Student: The target is a putative Fis-like DNA-binding protein from Gammaproteobacteria.

Its sequence is: MTTEKNPVQPRPLRESAKESITHFFEQLDGATCTDLHALVLAQVEEPLFRAVMQETCGNQSKAAAILGLNRGTLRKKLRQYHLI

The starting minibinder is: SKNESEEEKLAKILRPFAISVVKEYKEEAKKNGGEMSELIKRLLAEAMFGAFAGLGLSEEIIEEIIKEAFS

This is the structural model for those sequences.
Amino acid sequence: MTTEKNPVQPRPLRESAKESITHFFEQLDGATCTDLHALVLAQVEEPLFRAVMQETCGNQSKAAAILGLNRGTLRKKLRQYHLI
Amino acid sequence: SKNESEEEKLAKILRPFAISVVKEYKEEAKKNGGEMSELIKRLLAEAMFGAFAGLGLSEEIIEEIIKEAFS
Repeated sequence: MTTEKNPVQPRPLRESAKESITHFFEQLDGATCTDLHALVLAQVEEPLFRAVMQETCGNQSKAAAILGLNRGTLRKKLRQYHLI
Repeated sequence: SKNESEEEKLAKILRPFAISVVKEYKEEAKKNGGEMSELIKRLLAEAMFGAFAGLGLSEEIIEEIIKEAFS
């Protein structure tokens, strides 16, 4: 696991759409399917969790209930994404 | 032209990913005694749309993938 910090997905502003796709495939050369899943999942979950935390005014218990996630799982991911 | 297949390759990877993510959220909701709310379905679809667009997929392909994932 060499590139866990999501260096490519959050910053498409520097690149055209085609360059974004190319860069993504270059990252795949050194990654496994598990690394790809985690990378894209983080890009989806971060904005989703941010929106739900805003809706619940920071209430993690309510956010977990809305998301259908275990509270412990949600808290770990919120820390990972620096949302808490 | 020559790199048209790169978008197709990415779509082939992201389609099963989107299906799997929606399935995981459905299963988690079921484990907690409920089902995925319409609000979460909409927010998840919007989040996937933004992520896939940021990776360079066209809107038409993204909409097709997301529609399939929630079917």

All the structures and binding outcomes here are computed rather than measured.

Is A47I a neutral replacement as far as binding goes?

Tutor: Yes, it is predicted to be about neutral. On the binder's second helix, A47 rests against target V44 and L48. Isoleucine also reaches target L13 and P47, but the binder shifts, gaining a salt bridge to target R14 while its first helix loses contacts with target I21, F24 and F25. These changes may cancel out. The starting sequence remains the working design.

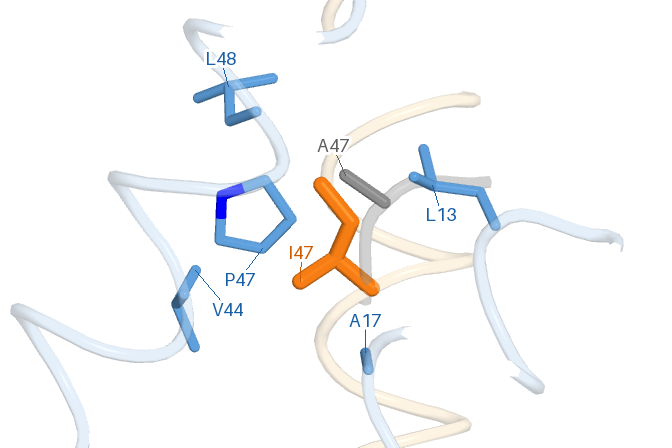
A47I beside target L13, V44, P47 and L48, with the old side chain gray, the new one orange and target residues blue. Each close-up shows one of several predicted models, with close polar atoms joined by dashes; the text follows the consensus of the predictions, so the two can differ.

Student: Is the E24K mutant going to bind the target worse?

Tutor: No, it is predicted to bind better. E24, on the binder's first helix, only grazes target H37, whereas lysine forms a salt bridge with target E45. Exchanging a negative charge for a positive one near that glutamate probably outweighs the contacts lost around target L67, G68 and L69. E24K joins the working design.

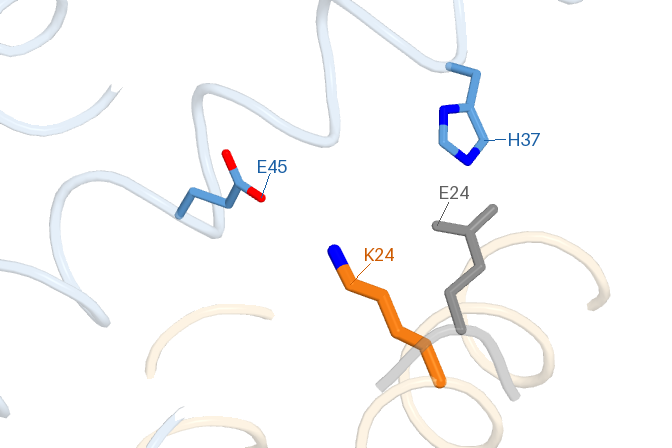
E24K with target H37 and E45.

Student: How does E7M change affinity for the target?

Tutor: It probably leaves it unchanged, according to the predictions. E7, early in the binder's first helix, just brushes target I21, and methionine finds no lasting partner. With nothing to bury itself against, a hydrophobic side chain presumably adds little. E7 stays.

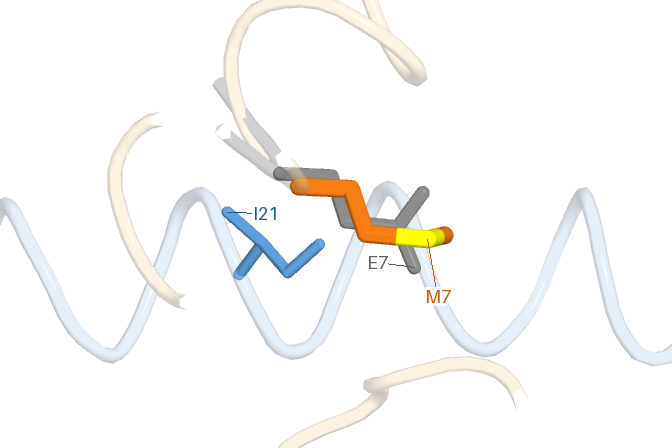
E7M near target I21.

Student: Does the mutant with Y25I and M48E retain less affinity than the working design?

Tutor: Yes, far less is predicted. Binder Y25, on the first helix, lies against target L48, and binder M48, on the second, against target V44. The mutant cannot be placed reliably, so its contacts are unknown. Losing an aromatic ring or putting a charge beside a hydrophobic surface could each hurt, but their effects cannot be separated here. Neither is kept.

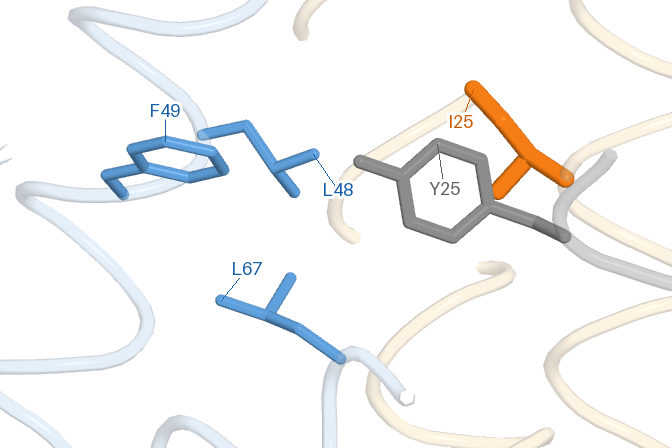
Y25I with target L48, F49 and L67, the mutant overlaid on the earlier design's pose.

Student: Could you help me understand the effect of F17W on how well the binder recognises the target?

Tutor: Predicted recognition suffers. F17, midway along the binder's first helix, sits among target H37, V40, L41 and V44. Tryptophan loses V44, and the binder moves, with its L10 and L55 leaving target F24. The larger ring seems to fit this patch less well, so F17 stays.

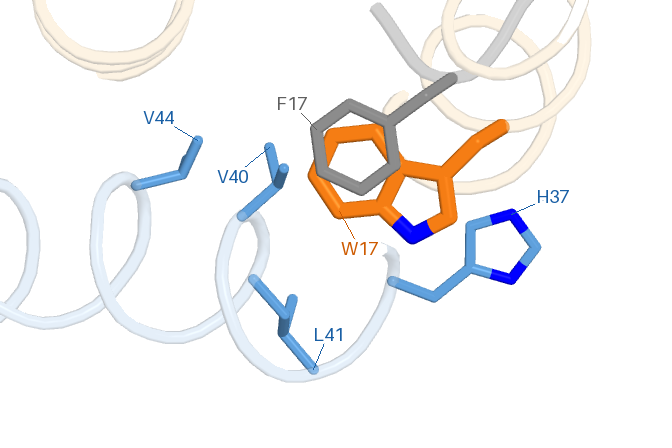
F17W among target H37, V40, L41 and V44.

Student: Weaker or stronger: the binder with V21L and G34M?

Tutor: Much stronger, in the prediction. On the binder's first helix, V21 only skims target L41, while leucine settles against target V44. In the binder's loop, G34 has no stable contact, and methionine lightly touches target A65 and G68. Contacts with target L67, G68 and L69 also return elsewhere. Fuller hydrophobic packing is a plausible reason, though neither replacement can take the credit alone. Both enter the working design.

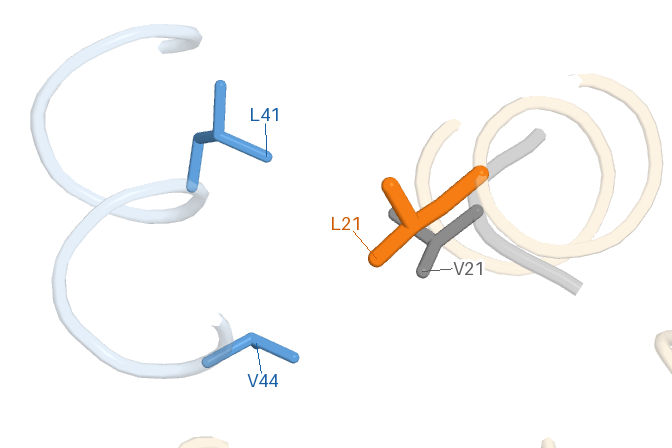
V21L with target L41 and V44.

Student: Is A51Y a neutral change for binding?

Tutor: No, it is predicted to be highly detrimental. Binder A51, on the second helix, fits against target Q43 and V44. With tyrosine there, no dependable arrangement of the complex emerges. The helices probably approach too closely at this point to admit a large ring. The alanine stays.

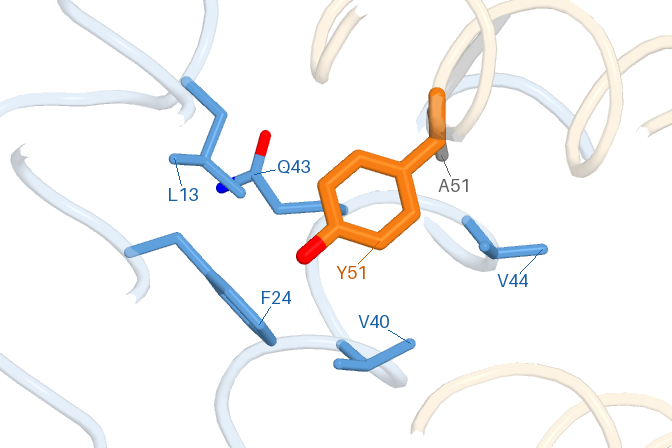
A51Y with target L13, F24, V40, Q43 and V44.

Student: Will the L55A mutant bind the target worse?

Tutor: Yes, it is expected to bind worse. L55, at the end of the binder's second helix, leans on target F24. Alanine meets target F25 instead as the binder shifts, and binder L10 loses target I21 and F24. New contacts form elsewhere, but leucine's bulk may be what seats this end of the interface. L55 is retained.

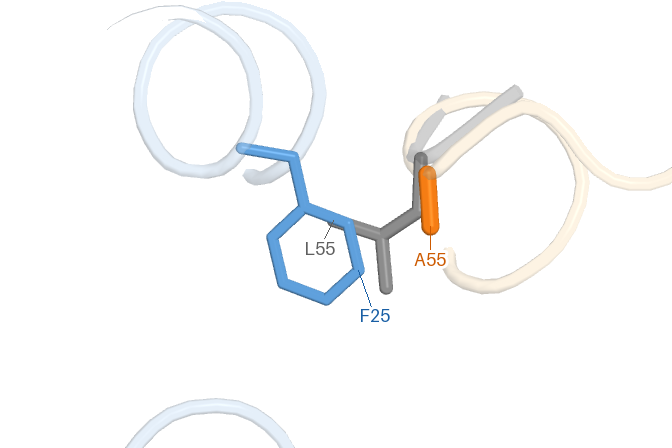
L55A with target F25, the old binder overlaid on the new pose.

Student: What does A47Y do to affinity?

Tutor: Predicted affinity stays about the same. Tyrosine keeps the alanine's contacts with target V44 and L48 and adds target P47. Binder K24 regains its salt bridge to target E45, which the working design now lacks, but binder A51 leaves target Q43 and V44. As with isoleucine, extra bulk here appears to trade some contacts for others. A47 stays.

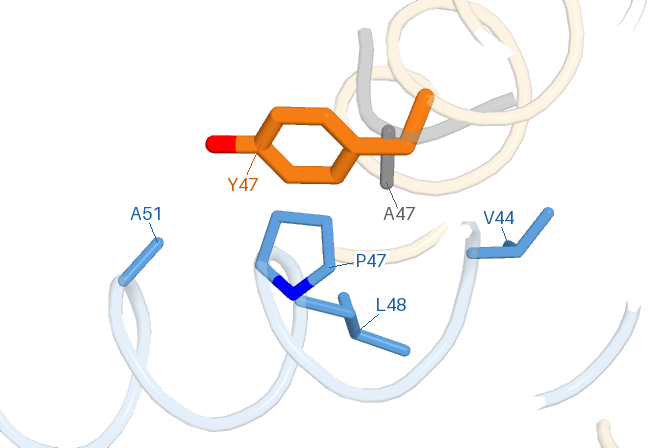
A47Y with target V44, P47, L48 and A51.

Student: Does the N3S mutant hold less affinity than the working design?

Tutor: No, its computed affinity is about the same. Position 3 lies in the loop at the binder's N-terminus, where neither asparagine nor serine engages the target consistently. The replacement is not carried forward.

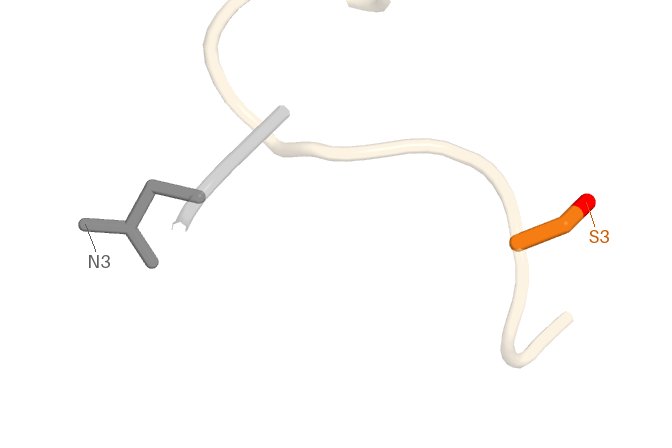
N3S with the old binder overlaid on the new pose and no target residue near enough to draw.

Student: I wonder how Y25F affects recognition of the target.

Tutor: Recognition is predicted to suffer greatly. In the working design, binder Y25 hydrogen-bonds to target E45 and nestles against target L48 and L69. Phenylalanine keeps only L48, and contacts with target I21, F24 and F25 are lost further along the helix. Since the replacement removes just a hydroxyl, that group's hydrogen bond likely helps hold the first helix in position. Y25 stays.

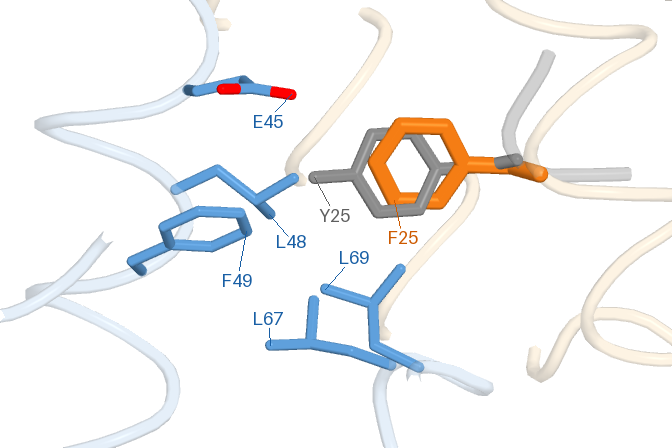
Y25F with target E45, L48, F49, L67 and L69.

Student: Is the binder weaker or stronger with F52Y?

Tutor: Weaker, as modelled. F52, on the binder's second helix, makes glancing contact with target V40 and V44, and tyrosine grazes only V40. Elsewhere, binder L39 gains target I66 and binder E7 loses target I21. A hydroxyl may be unwelcome in these nonpolar surroundings, but the contacts do not clearly explain the result. F52 is kept.

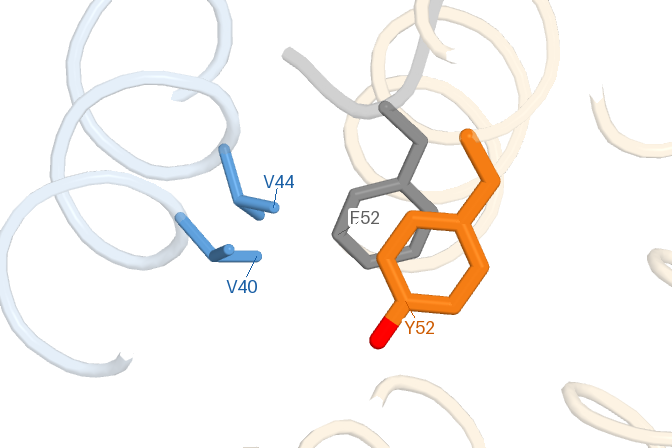
F52Y near target V40 and V44.

Student: Is Y25K neutral as far as binding goes?

Tutor: No, it is predicted to be detrimental. Lysine makes only marginal contact with target E45 and gives up the tyrosine's hydrogen bond and its packing against target L48 and L69. The setback is smaller than with phenylalanine, perhaps because a positive charge still suits the glutamate. The position seems to favor a ring and a polar tip together, so Y25 remains.

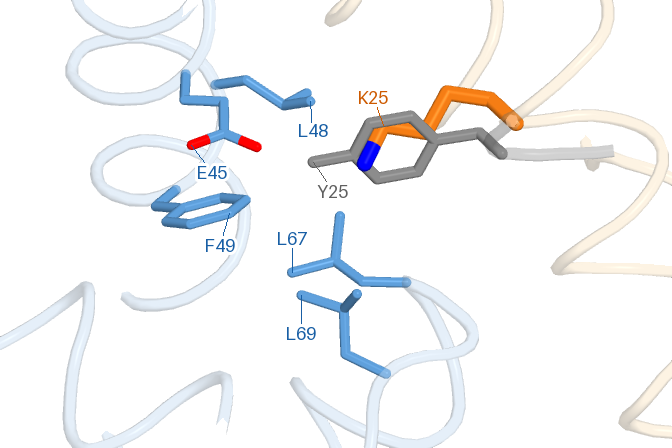
Y25K with target E45, L48, F49, L67 and L69.

Student: Is the mutant with L21N and L44V going to bind worse?

Tutor: Yes, far worse by prediction. Binder L21 covers target V44 from the first helix, and binder L44 covers target L48 from the second. The mutant has no trustworthy placement from which to read contacts. Making one leucine polar and shortening the other probably undermines the hydrophobic centre of the interface, though the share of each is unknown. Both leucines stay.

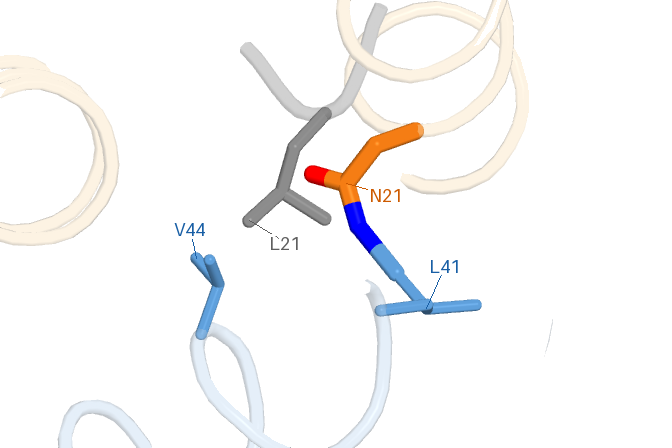
L21N with target L41 and V44.

Student: How does I40G change affinity?

Tutor: It probably raises it, and the predicted gain is large. I40, early in the binder's second helix, presses against target I66 and L67, which glycine hardly reaches. However, binder A29 and M34 now close onto target G68, and binder M36 onto target L67. Glycine usually costs helix stability, but removing the side chain may let the neighbouring loop lie closer to the target. I40G joins the working design.

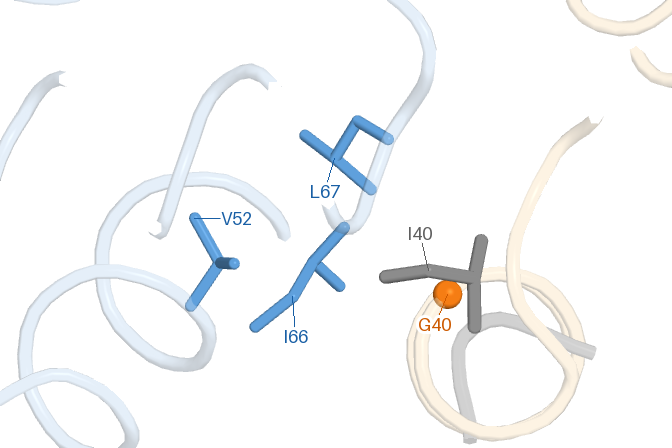
I40G with target V52, I66 and L67.

Student: Does the S37T mutant retain less affinity than the working design?

Tutor: No, it is expected to retain about the same. S37, in the binder's loop, touches target I66 and hydrogen-bonds to that residue's backbone through both its own backbone and its side chain. Threonine does likewise, so its extra methyl apparently adds little. S37 stays.

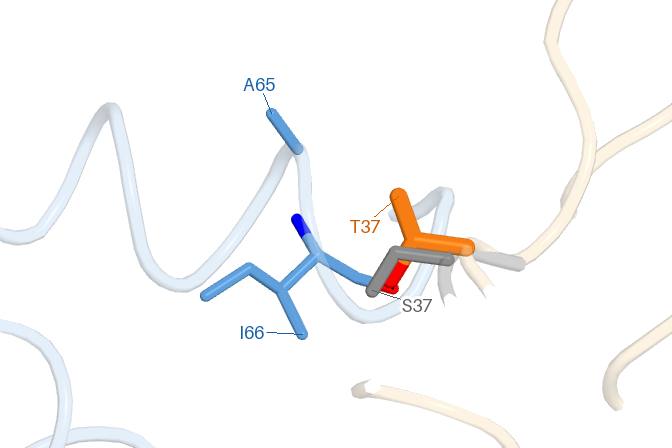
S37T with target A65 and I66.

Student: Can you explain the effect of E7N on recognition?

Tutor: Predicted recognition looks essentially the same. Binder E7 has no persistent target contact in the working design, and asparagine makes none either. Together with the methionine mutant, this suggests that the position contributes little. E7 is left in place.

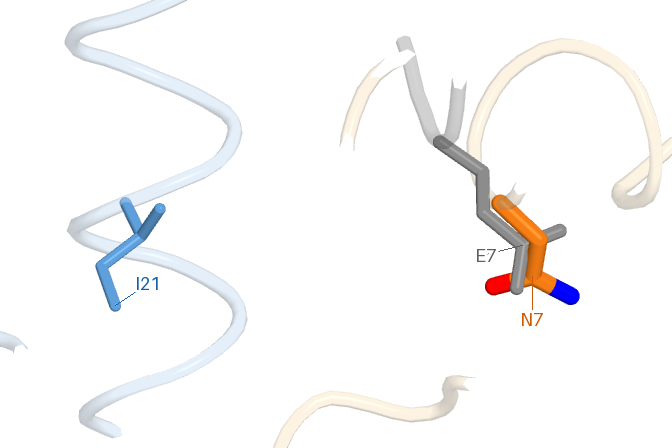
E7N near target I21.

Student: Weaker or stronger: the binder with E35K and L43W?

Tutor: Weaker, the prediction says. In the binder's loop, E35 brushes target A65 and G68, while lysine has no regular partner. On the second helix, tryptophan keeps L43's contacts with target A51 and V52 and adds target L13 and E55. Yet binder L44 loses target L48, and binder M36 loses target L67. The large ring may displace its neighbours, but the charge reversal could also matter. Neither is adopted.

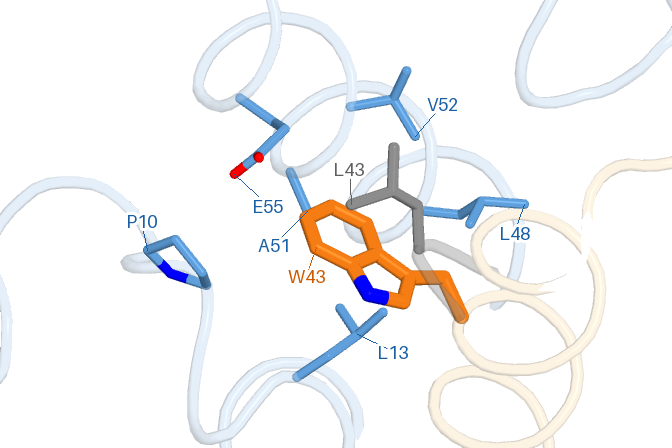
L43W with target P10, L13, L48, A51, V52 and E55.

Student: Which design comes out best overall?

Tutor: The one carrying V21L, E24K, G34M and I40G. It is predicted to bind far better than the start, and its interface is modelled with confidence.

Its sequence is: SKNESEEEKLAKILRPFAISLVKKYKEEAKKNGMEMSELGKRLLAEAMFGAFAGLGLSEEIIEEIIKEAFS

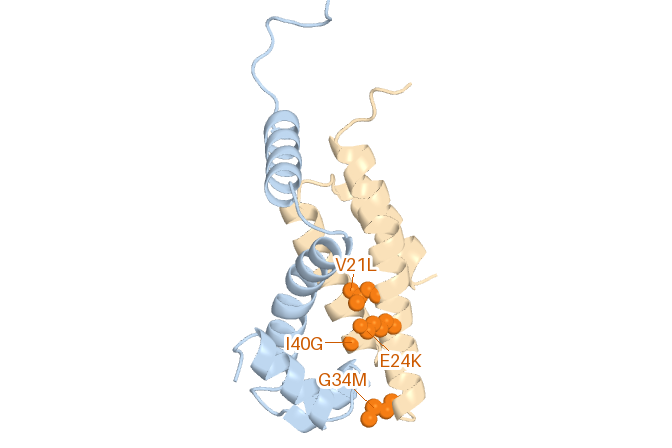
The whole final complex, with the target pale blue, the binder pale orange and side chains that differ from the start as orange spheres.

Student: What does this target want from a binder?

Tutor: The predictions favor a closely fitted hydrophobic face over target V40, V44 and L48. On the binder, that means phenylalanine at 17, aliphatic side chains at 14, 21, 44 and 48, and a small residue at 51, although the evidence for 21, 44 and 48 comes from paired replacements, and for 14 from contacts alone. At one end, binder L10 and I13 cover target F25, and leucine is preferred to alanine at 55.

Target E45 appears to want a polar partner, above all tyrosine at binder position 25. Lysine is also favored over glutamate at 24, though its salt bridge is absent from the final model. Around target I66 to G68, the predictions favor glycine at binder position 40, with binder M34 and M36 lying close and serine or threonine at 37 bonding to the target backbone.

Binder positions 3, 7 and 47 tolerate the replacements tried without benefit. The predictions argue against larger rings at 17 or 51, a hydroxyl at 52, giving up tyrosine at 25, and probably polar residues in the hydrophobic centre. They favor added bulk only where the neighbouring contacts survive it.